Target, a DUF6908 domain-containing protein from Gammaproteobacteria: MKTVFEKNYDLMVKLGIILEDNTVPSYRKSISSGVMDLVVERNELTDGFNDQKCIGFSIAHYFVQCGDLCSDPIMEILYYPDTNMVEAYSFEMSLPPMYEVVYPLPGKVNVKAKKSQNSFLHSWLNNLVAQGHGVKWEDRSAAA
Starting antibody Fv, heavy chain (HC) then light chain (LC), each numbered sequentially: VH: EVQLQESGPSLVKPSQTLSLTCSVTGDRVLFRDWSWIRKFPGNKLEYMGYITMLLLTNYHPSLKSRISITRDTSKNQHYLQLSSVTTEDTATYYCANTKGDYWGEGTLVTVSA VL: DIVLTQSPATLSVTPGDSVSLSCRASQSVRRDLHWYQQKSHESPRLLIKYVDVRMSGIPSRFSGSGSGTDFTLSINSVETEDFGMYFCQQKNEPPYTFGGGTKLEIK

Predicted complex (target, then binder):
């Protein structure tokens, strides 16, 4: 039986967030009619975290309120290519304002946040599949 | 509203260590990657390095032996130390988040005997 | 280190003109090319990330294009507040590097 971390990895590959060659594009936007766009953005490389290769990236829905870019939500994700697992690192939301991290200090884990954020991520990824995300991507290279 | 502010000495003598503080308000240092950039006389920008939210650092190779970037999440600050400075380290020093969407005002540091 | 060469070094224009600023990389930076504006006595301001993704609050007259080694920042109908320095930056690989800049000035 797959763990939630392995299931979330599988869903991210299905959605094209993690590519079949185990990479994450630096920036992509998935578009689906009638729903919010999904933005994927890779962070700085984090090679060597816990003696494993680790790739950080965010997934987010954004909206503009009073000229400000707001999130609903944004999650920071840790991807482990050697084991084909992902886990949530943080959850952030602008309305209502919400911040929570899974690893608040070196060597420390917020167990409740780890369970809740990875469960939420699983539900969110399934919703993105149902909404048709991962099929049409905004083509930034053709705009030149 | 996110704001970054550099603080530290404006004059440092050759061979000393330059120490700068970046104070962050409106965001949590724990949640982001943080960078230091400097601008030399003549408008040349140099990306000095960064620290990730996982405490991994990456430094410009020419600085690696004398640079340190650290953070203190309880004070919501991150820091630059540059040891063994020379007059060639005279520059305006900026802190920024690594994504580049928030920058401090910059602080001019002069290295002079 | 990846060298970014910006041209021209100075571009003198009248408000209302449309201009293009060039950034050429010494090797491919794929799409990890970003554009900053810096006005006198101000910090750099990120205008465009990943070649063509305009930052929130940046006017639509700014646009970016290119890939690989050749990149362009375009400003349609320059306004008086647009004068200043423009830098490209690559983040394809450390050390991250900036171009030497293009000064946009009033003719």
């Amino acid at each position: 039986m797959k763990t939630v971390f392995e299931k979330n990895y599988d869903l991210m590959v299905k959605l094209g967030i993690i590519l079949e060659d185990n990479t994450v594009p630096s920036y992509r936007k998935s578009i689906s009619s009638g729903v919010m766009d999904l933005v994927v953005e890779r962070n700085e490389l984090t090679d060597g975290f816990n003696d494993q290769k680790c790739i950080g990236f965010s997934i987010a829905h954004y909206f503009v309120q009073c000229g400000d870019l707001c999130s609903d939500p944004i999650m920071e994700i840790l991807y482990y290519p050697d084991t084909n697992m992902v886990e949530a690192y943080s959850f952030e939301m602008s309305l209502p304002p919400m911040y929570e991290v899974v690893y608040p200090l070196p060597g420390k884990v917020n167990v409740k946040a780890k369970k809740s954020q990875n469960s939420f991520l699983h539900s969110w990824l399934n919703n993105l599949v149902a909404q048709g995300h991962g099929v049409k991507w905004e083509d930034r290279s053709a705009a030149a | 509203e996110v704001q970054l502010q550099e603080s530290g000495p404006s004059l440092v003598k050759p061979s000393q260590t330059l120490s700068l503080t970046c104070s962050v308000t409106g965001d949590r240092v724990l949640f982001r990657d943080w960078s230091w950039i400097r601008k030399f006389p003549g408008n040349k920008l140099e990306y000095m390095g960064y620290i990730t939210m996982l405490l991994l650092t990456n430094y410009h190779p020419s600085l690696k032996s004398r640079i340190s970037i650290t953070r203190d999440t309880s004070k919501n600050q991150h820091y630059l130390q540059l040891s063994s400075v020379t007059t060639e380290d005279t520059a305006t020093y900026y802190c920024a988040n690594t994504k580049g969407d928030y920058w401090g005002e910059g602080t001019l540091v002069t290295v002079s005997a | 280190d990846i060298v970014l060469t910006q041209s021209p070094a100075t571009l003198s224009v009248t408000p209302g003109d449309s201009v293009s600023l060039s950034c050429r990389a010494s090797q491919s930076v794929r799409r990890d090319l970003h554009w900053y504006q810096q006005k006198s006595h101000e910090s750099p301001r990120l205008l465009i990330k990943y070649v063509d993704v305009r930052m929130s609050g940046i006017p639509s007259r700014f646009s970016g294009s290119g890939s690989g080694t050749d990149f362009t920042l375009s400003i349609n109908s320059v306004e008086t507040e647009d004068f200043g320095m423009y830098f490209c930056q690559q983040k394809n690989e450390p050390p991250y590097t900036f171009g030497g800049g293009t000064k946009l000035e009033i003719k």
Every structure and every shift in binding described here is computed, and none has been measured in the laboratory.

## HC L56Y with LC Y50T/Y96F

What happens when three contact residues change at once? The starting design is the reference. In it, HC L56 in CDR-H2 packs on target T46. LC Y50 in CDR-L2 touches target S26, Y27 and E41 and hydrogen-bonds to E41, while LC Y96 in CDR-L3 packs on and hydrogen-bonds to target E44. The design makes all three substitutions, L56Y, Y50T and Y96F.

Predicted binding is strongly reduced, and the reference stays. The model cannot place the new side chains reliably, so no new contacts can be read. One likely factor is that phenylalanine lacks the hydroxyl that lets Y96 hydrogen-bond to E44, but the three effects cannot be separated.

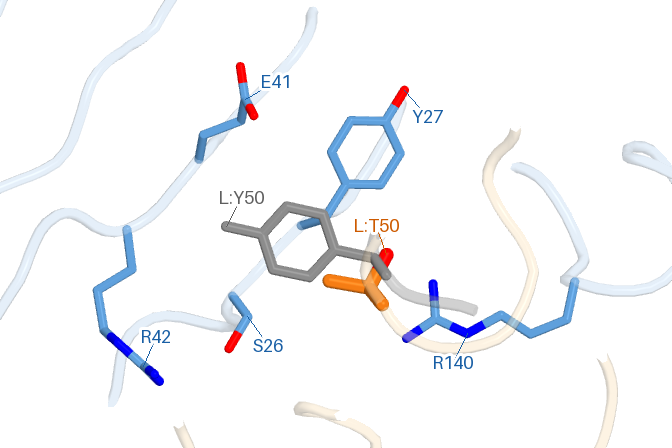
LC Y50T, with the old side chain in gray, the new one in orange and target residues S26, Y27, E41, R42 and R140 in blue. Dashes in these pictures mark polar contacts in a single prediction; only those that persist from model to model count as bonds in the text.

## HC F31R with LC Y50T/D52Y

Can the reference take an arginine in CDR-H1 along with two changes in CDR-L2? HC F31 packs on target Y99 and V101, LC Y50 holds S26, Y27 and E41, and LC D52 forms a salt bridge with target R140. The substitutions are F31R, Y50T and D52Y.

Together they are predicted to be harmful, so nothing is carried forward. The new side chains again have no dependable position. Tyrosine has no negative charge with which to keep the salt bridge to R140, which may be part of the loss, though no single change can be blamed.

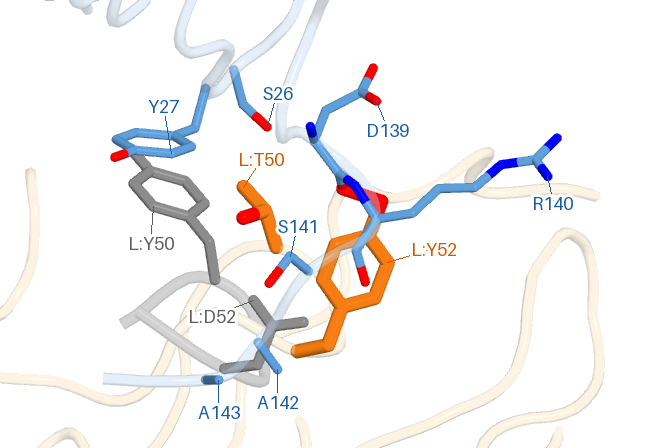
LC Y50T/D52Y beside target residues S26, Y27, D139, R140, S141, A142 and A143.

## HC L30R/Y50D with LC Y50F

Does the interface accept new charges on the heavy chain and a lost hydroxyl on the light? HC L30 in CDR-H1 only grazes target Y89, V101 and P104. HC Y50 in CDR-H2 packs on target E44, and LC Y50 both packs on and hydrogen-bonds to E41. The design combines L30R, HC Y50D and LC Y50F.

Predicted binding falls sharply, and the reference is kept. With no reliable placement for the new residues, the reason stays tentative: HC Y50D brings a negative charge towards E44, which is also negative. The other two substitutions may contribute.

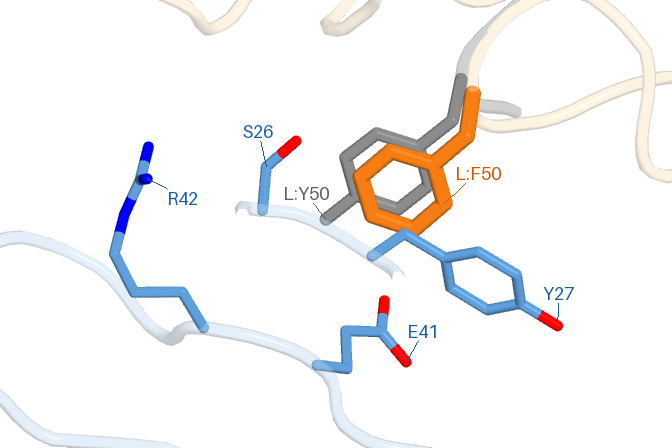
LC Y50F laid onto the earlier design's pose, with target residues S26, Y27, E41 and R42.

## LC Y96E

What if only LC Y96 changes, from tyrosine to glutamate? This CDR-L3 residue packs on target E44 and hydrogen-bonds to it.

The single substitution is predicted to be very harmful, and the reference remains. The glutamate has no trustworthy pose, but like charges repel, and setting one acid against another is the probable cause. Here, unlike in the combined designs, the loss belongs to one position.

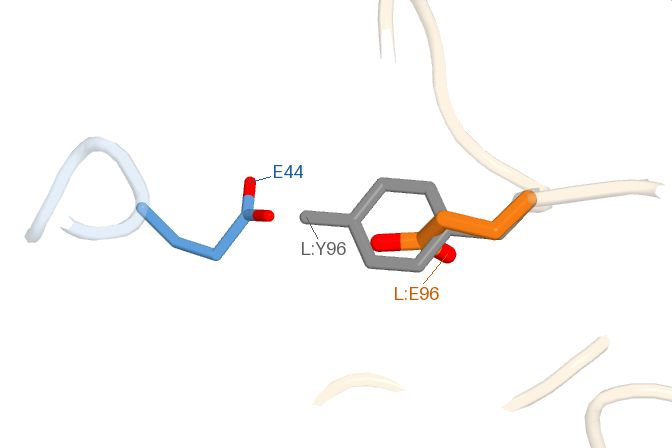
LC Y96E facing target residue E44.

## HC L56T

Does HC position 56 need a greasy side chain? In the reference, L56 packs on target T46, in a polar stretch that also includes D47. The design replaces it with threonine.

Predicted binding is improved, and L56T joins the reference. T56 now packs on D47. Elsewhere, HC L54 gains contact with target L78 and the backbone of LC Y50 gains a hydrogen bond to R140, while LC D52 no longer packs on R140. A small, polar side chain probably suits this polar stretch better than leucine does.

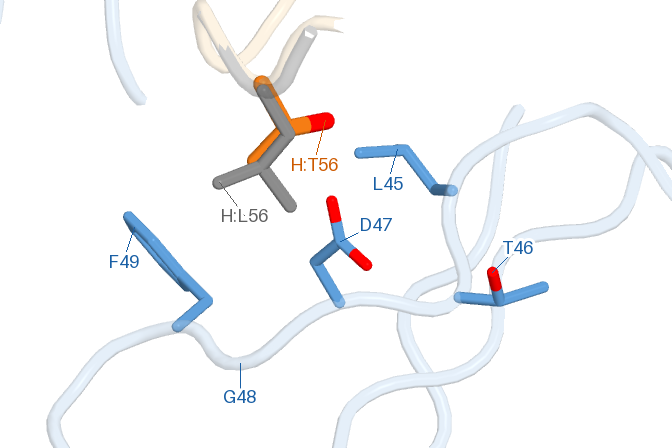
HC L56T near target residues L45, T46, D47, G48 and F49.

## HC F31W/T52F/T56K

Would bulkier rings and a lysine strengthen the heavy chain's grip? F31 packs on target Y99 and V101, T52 in CDR-H2 packs on E44, and the newly adopted T56 packs on D47. The substitutions are F31W, T52F and T56K.

The combination leaves predicted binding strongly reduced, so T56 and the rest of the reference stand. None of the three new side chains is placed with confidence. Tryptophan and phenylalanine are both larger than the residues they replace and may not fit, but this design cannot show which change does the damage.

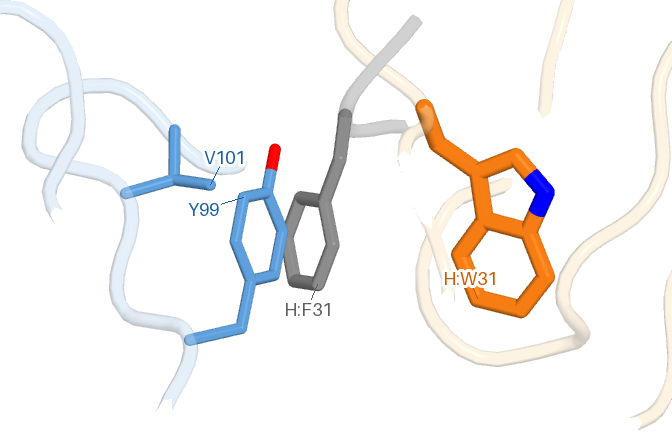
HC F31W near target residues Y99 and V101.

## HC D33S/T52V with LC V53P

Is it useful to remove an acid that sits near another acid? HC D33 in CDR-H1 lies close to target E44, like charge near like. HC T52 packs on the same E44, and LC V53 in CDR-L2 packs on target Y27. The design brings D33S, T52V and V53P together.

It is predicted to be very harmful, and the reference is unchanged. The contacts do not explain why, because the new residues lack a reliable pose. Any relief from removing the D33 charge is evidently not enough to offset the rest.

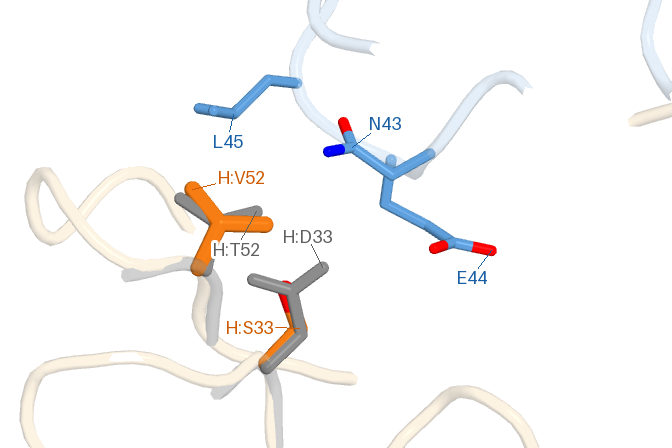
HC T52V/D33S laid onto the earlier design's pose, with target residues N43, E44 and L45.

## HC T56K

What does lysine do at HC position 56 by itself? The reference threonine packs on target D47.

Predicted binding is unchanged, and T56 is retained. K56 packs on both T46 and D47, but no salt bridge to D47 appears, which may be why the added charge brings no benefit. Since T56K is harmless alone, it is unlikely to account by itself for the heavy loss seen when it is joined to F31W and T52F.

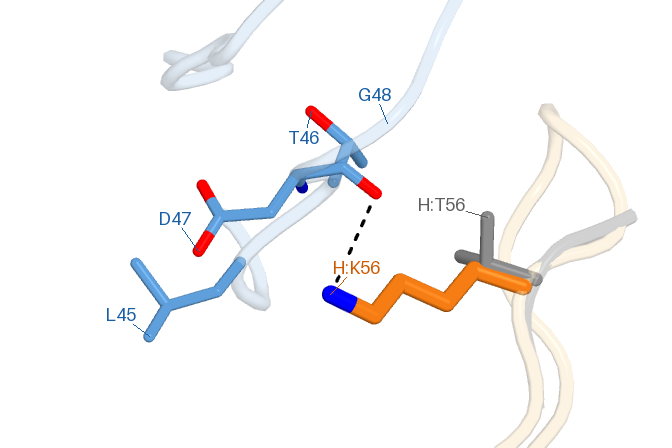
HC T56K near target residues L45, T46, D47 and G48.

## HC R32N

How much depends on the charge of HC R32? This CDR-H1 arginine forms a salt bridge with target E92, and the design swaps it for asparagine.

The substitution is predicted to be harmful, so R32 stays. N32 makes no lasting contact with the target, although neighbouring F31 picks up packing on Y89. Asparagine is polar but uncharged, so losing the salt bridge is the likely reason.

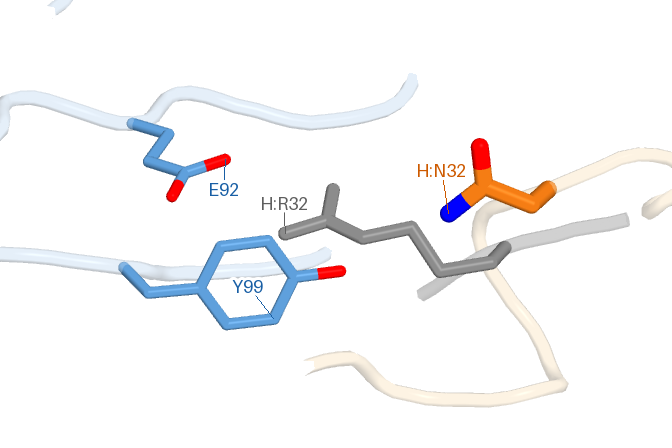
HC R32N near target residues E92 and Y99.

## HC F31M

Can a flexible side chain replace the ring at HC position 31? F31 packs on target Y99 and V101 in the reference, and the design puts methionine there.

Predicted binding is greatly improved, and F31M is carried forward. M31 touches S90, E92, Y99 and V101. On the light chain, R31 is no longer close to the like-charged R140, and the backbone hydrogen bond from Y50 to R140 is lost. Methionine is hydrophobic and flexible, which probably lets it follow this surface more closely than a rigid ring can.

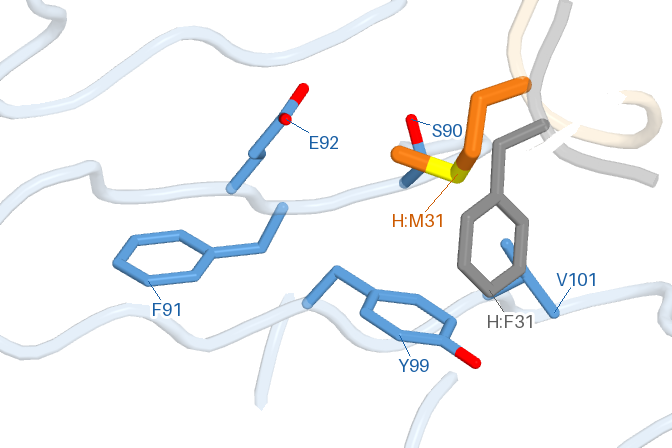
HC F31M near target residues S90, F91, E92, Y99 and V101.

## HC Y50N

Does HC Y50 need its ring? Its side chain packs on target E44 and hydrogen-bonds to the backbone of L45. Asparagine keeps polarity but is much smaller.

Predicted binding is reduced, and Y50 is kept. N50 hydrogen-bonds to E44, and the backbone of HC M53 gains a hydrogen bond to Y89. Against that, HC T56 loses D47, HC T98 loses its packing on E44, and LC K91 loses its salt bridge with E44. The smaller residue probably cannot replace the packing of the tyrosine.

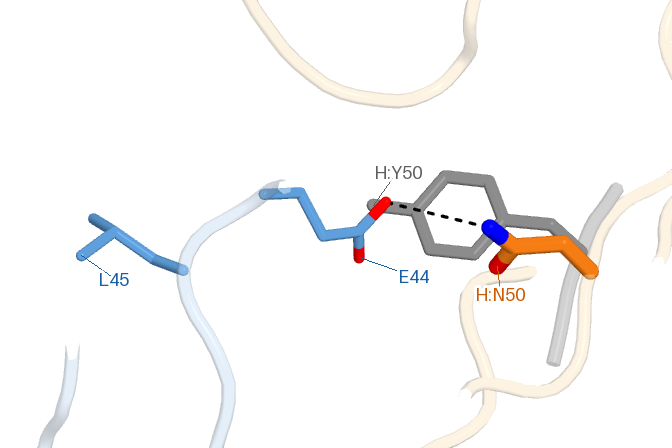
HC Y50N near target residues E44 and L45.

## LC V53D

Could an acid serve better than valine at LC position 53? V53 packs on target Y27, and the design makes it aspartate.

This is predicted to be harmful, so valine remains. D53 hydrogen-bonds to Y27 and LC D52 regains packing on R140, but LC K49 loses its salt bridge with E41. A hydrophobic side chain seems the better partner for the tyrosine's ring.

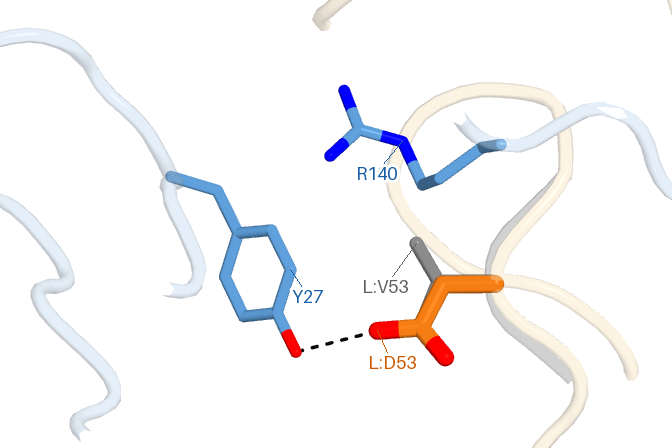
LC V53D near target residues Y27 and R140.

## LC R31F

What if the arginine at LC position 31 becomes phenylalanine? In the reference, this CDR-L1 residue has no steady contact with the target, though positively charged R140 is in the area.

Predicted binding is unchanged, and the substitution is not adopted. F31 packs on R140, while HC T56 loses its packing on D47. The new contact may simply be offset by the lost one.

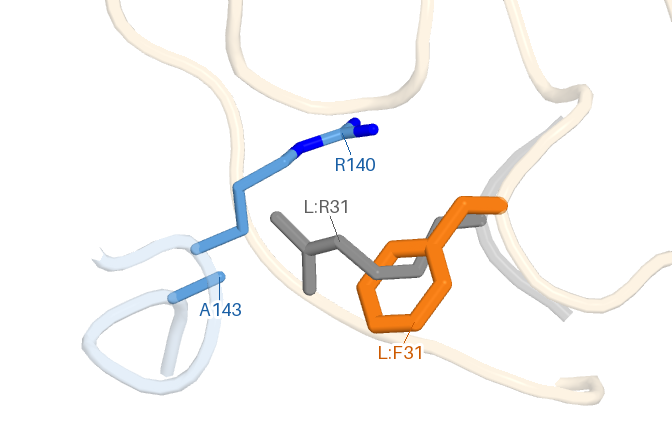
LC R31F near target residues R140 and A143.

## HC T98S with LC R31F/S56P

Does the same phenylalanine fare differently in company? HC T98 in CDR-H3 packs on target E44, while LC R31 and LC S56, in CDR-L2, have no steady contact. The design joins T98S, R31F and S56P.

Predicted binding is improved, and all three substitutions enter the reference. S98 still packs on E44, F31 packs on R140 and S141, and P56 reaches L69. The Y50 backbone hydrogen bond to R140 returns, and HC D33 is no longer flagged as a like charge near E44. The hydrophobic contact between P56 and L69 may help, but because R31F alone changes nothing, the gain can only be assigned to T98S, S56P or the combination.

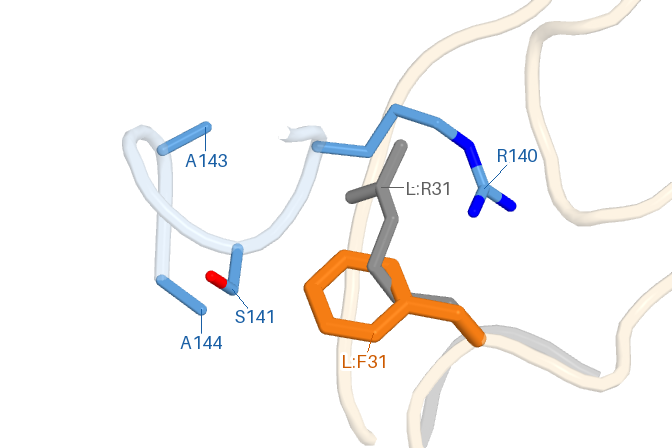
LC R31F near target residues R140, S141, A143 and A144.

## LC Y50H

Can histidine stand in for LC Y50? The tyrosine packs on target S26, Y27 and E41, hydrogen-bonds to E41, and uses its backbone to hydrogen-bond to R140.

The swap is predicted to be harmless, and the reference keeps tyrosine. H50 gives up packing on E41 but holds the other contacts, and LC D32 gains a hydrogen bond to S26. Histidine is also a polar ring, which probably explains the tolerance.

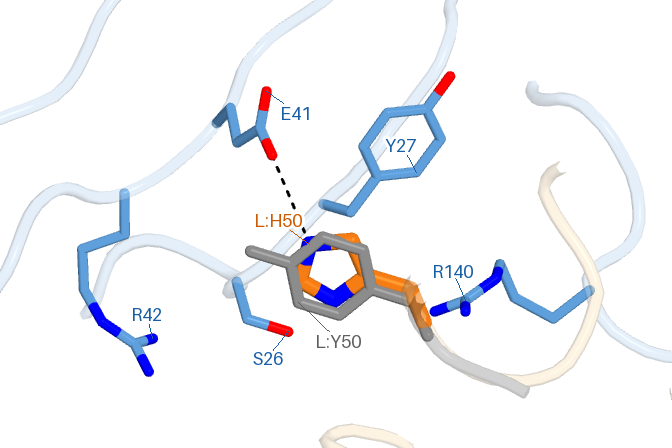
LC Y50H near target residues S26, Y27, E41, R42 and R140.

## HC L30W/M31I with LC K91N

Can CDR-H1 be reshaped while CDR-L3 gives up a charge? HC L30 packs on target V101 and its backbone hydrogen-bonds to Y89. HC M31 packs on E92, Y99 and V101, and LC K91 forms a salt bridge with E44. The substitutions are L30W, M31I and K91N.

Predicted binding is reduced, so none is kept. W30 holds the backbone bond and adds Y99, but I31 touches only Y89, and N91 has no steady contact. LC D32 gains a hydrogen bond to S26. Loss of the K91 charge is one plausible cause, not an isolated one.

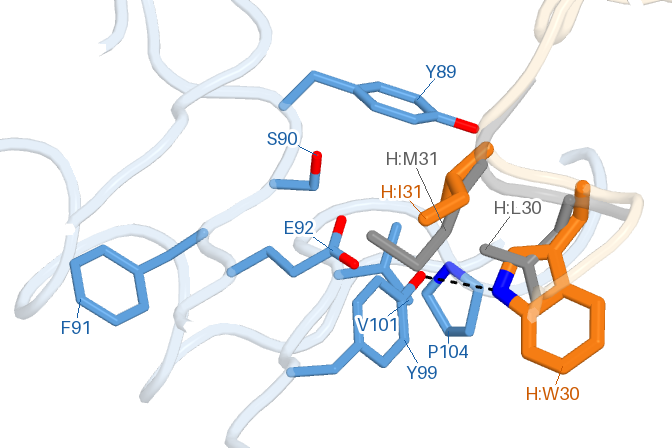
HC M31I/L30W near target residues Y89, S90, F91, E92, Y99, V101 and P104.

## LC F31I

Does LC position 31 need an aromatic ring? The reference F31 packs on target R140 and S141, and the design tries isoleucine.

Predicted binding is unchanged, and phenylalanine stays. I31 packs on A142 instead, while LC D32 gains a hydrogen bond to S26. Both residues are hydrophobic, which may be why they are interchangeable here.

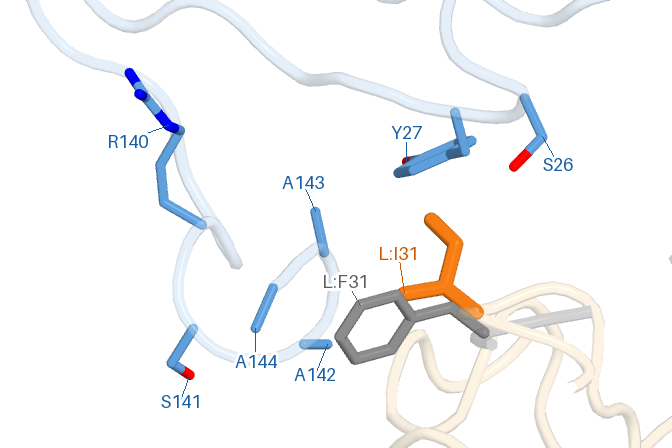
LC F31I near target residues S26, Y27, R140, S141, A142, A143 and A144.

## What does this target want from a binder?

The best design overall carries HC F31M/L56T/T98S and LC R31F/S56P, and its predicted binding is far better than that of the starting design.

Final design, HC then LC: VH: EVQLQESGPSLVKPSQTLSLTCSVTGDRVLMRDWSWIRKFPGNKLEYMGYITMLLTTNYHPSLKSRISITRDTSKNQHYLQLSSVTTEDTATYYCANSKGDYWGEGTLVTVSA VL: DIVLTQSPATLSVTPGDSVSLSCRASQSVRFDLHWYQQKSHESPRLLIKYVDVRMPGIPSRFSGSGSGTDFTLSINSVETEDFGMYFCQQKNEPPYTFGGGTKLEIK

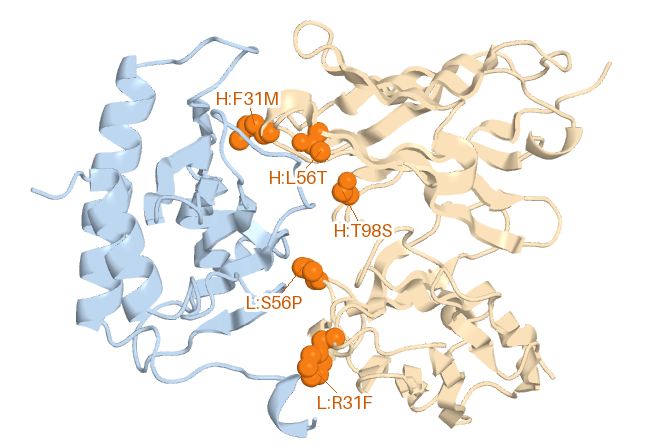
The whole final complex, with the target in pale blue, the binder in pale orange and the side chains that differ from the start as orange spheres.

The predictions favor a flexible hydrophobic residue at HC 31, against Y99 and V101; methionine clearly beats phenylalanine, while arginine, tryptophan and isoleucine appear only in losing combinations. Beside it, HC 32 needs a positive charge for E92.

Around E44, they favor tyrosine at HC 50 and at LC 96, where an acid is especially harmful. LC K91 offers E44 a matching charge, though its loss is tested only in company. HC 56 prefers a polar side chain: threonine improves on leucine, and lysine matches threonine.

On the light chain, position 50 suits a polar ring, tyrosine or histidine, and position 53 prefers valine to aspartate beside Y27. D52 pairs with R140, but its replacement is never tested alone. LC 31 is tolerant, and the value of HC S98 and LC P56 is known only from their shared design.

What to avoid is an added acid facing E44, the loss of the charge that meets E92, and the loss of the HC Y50 ring.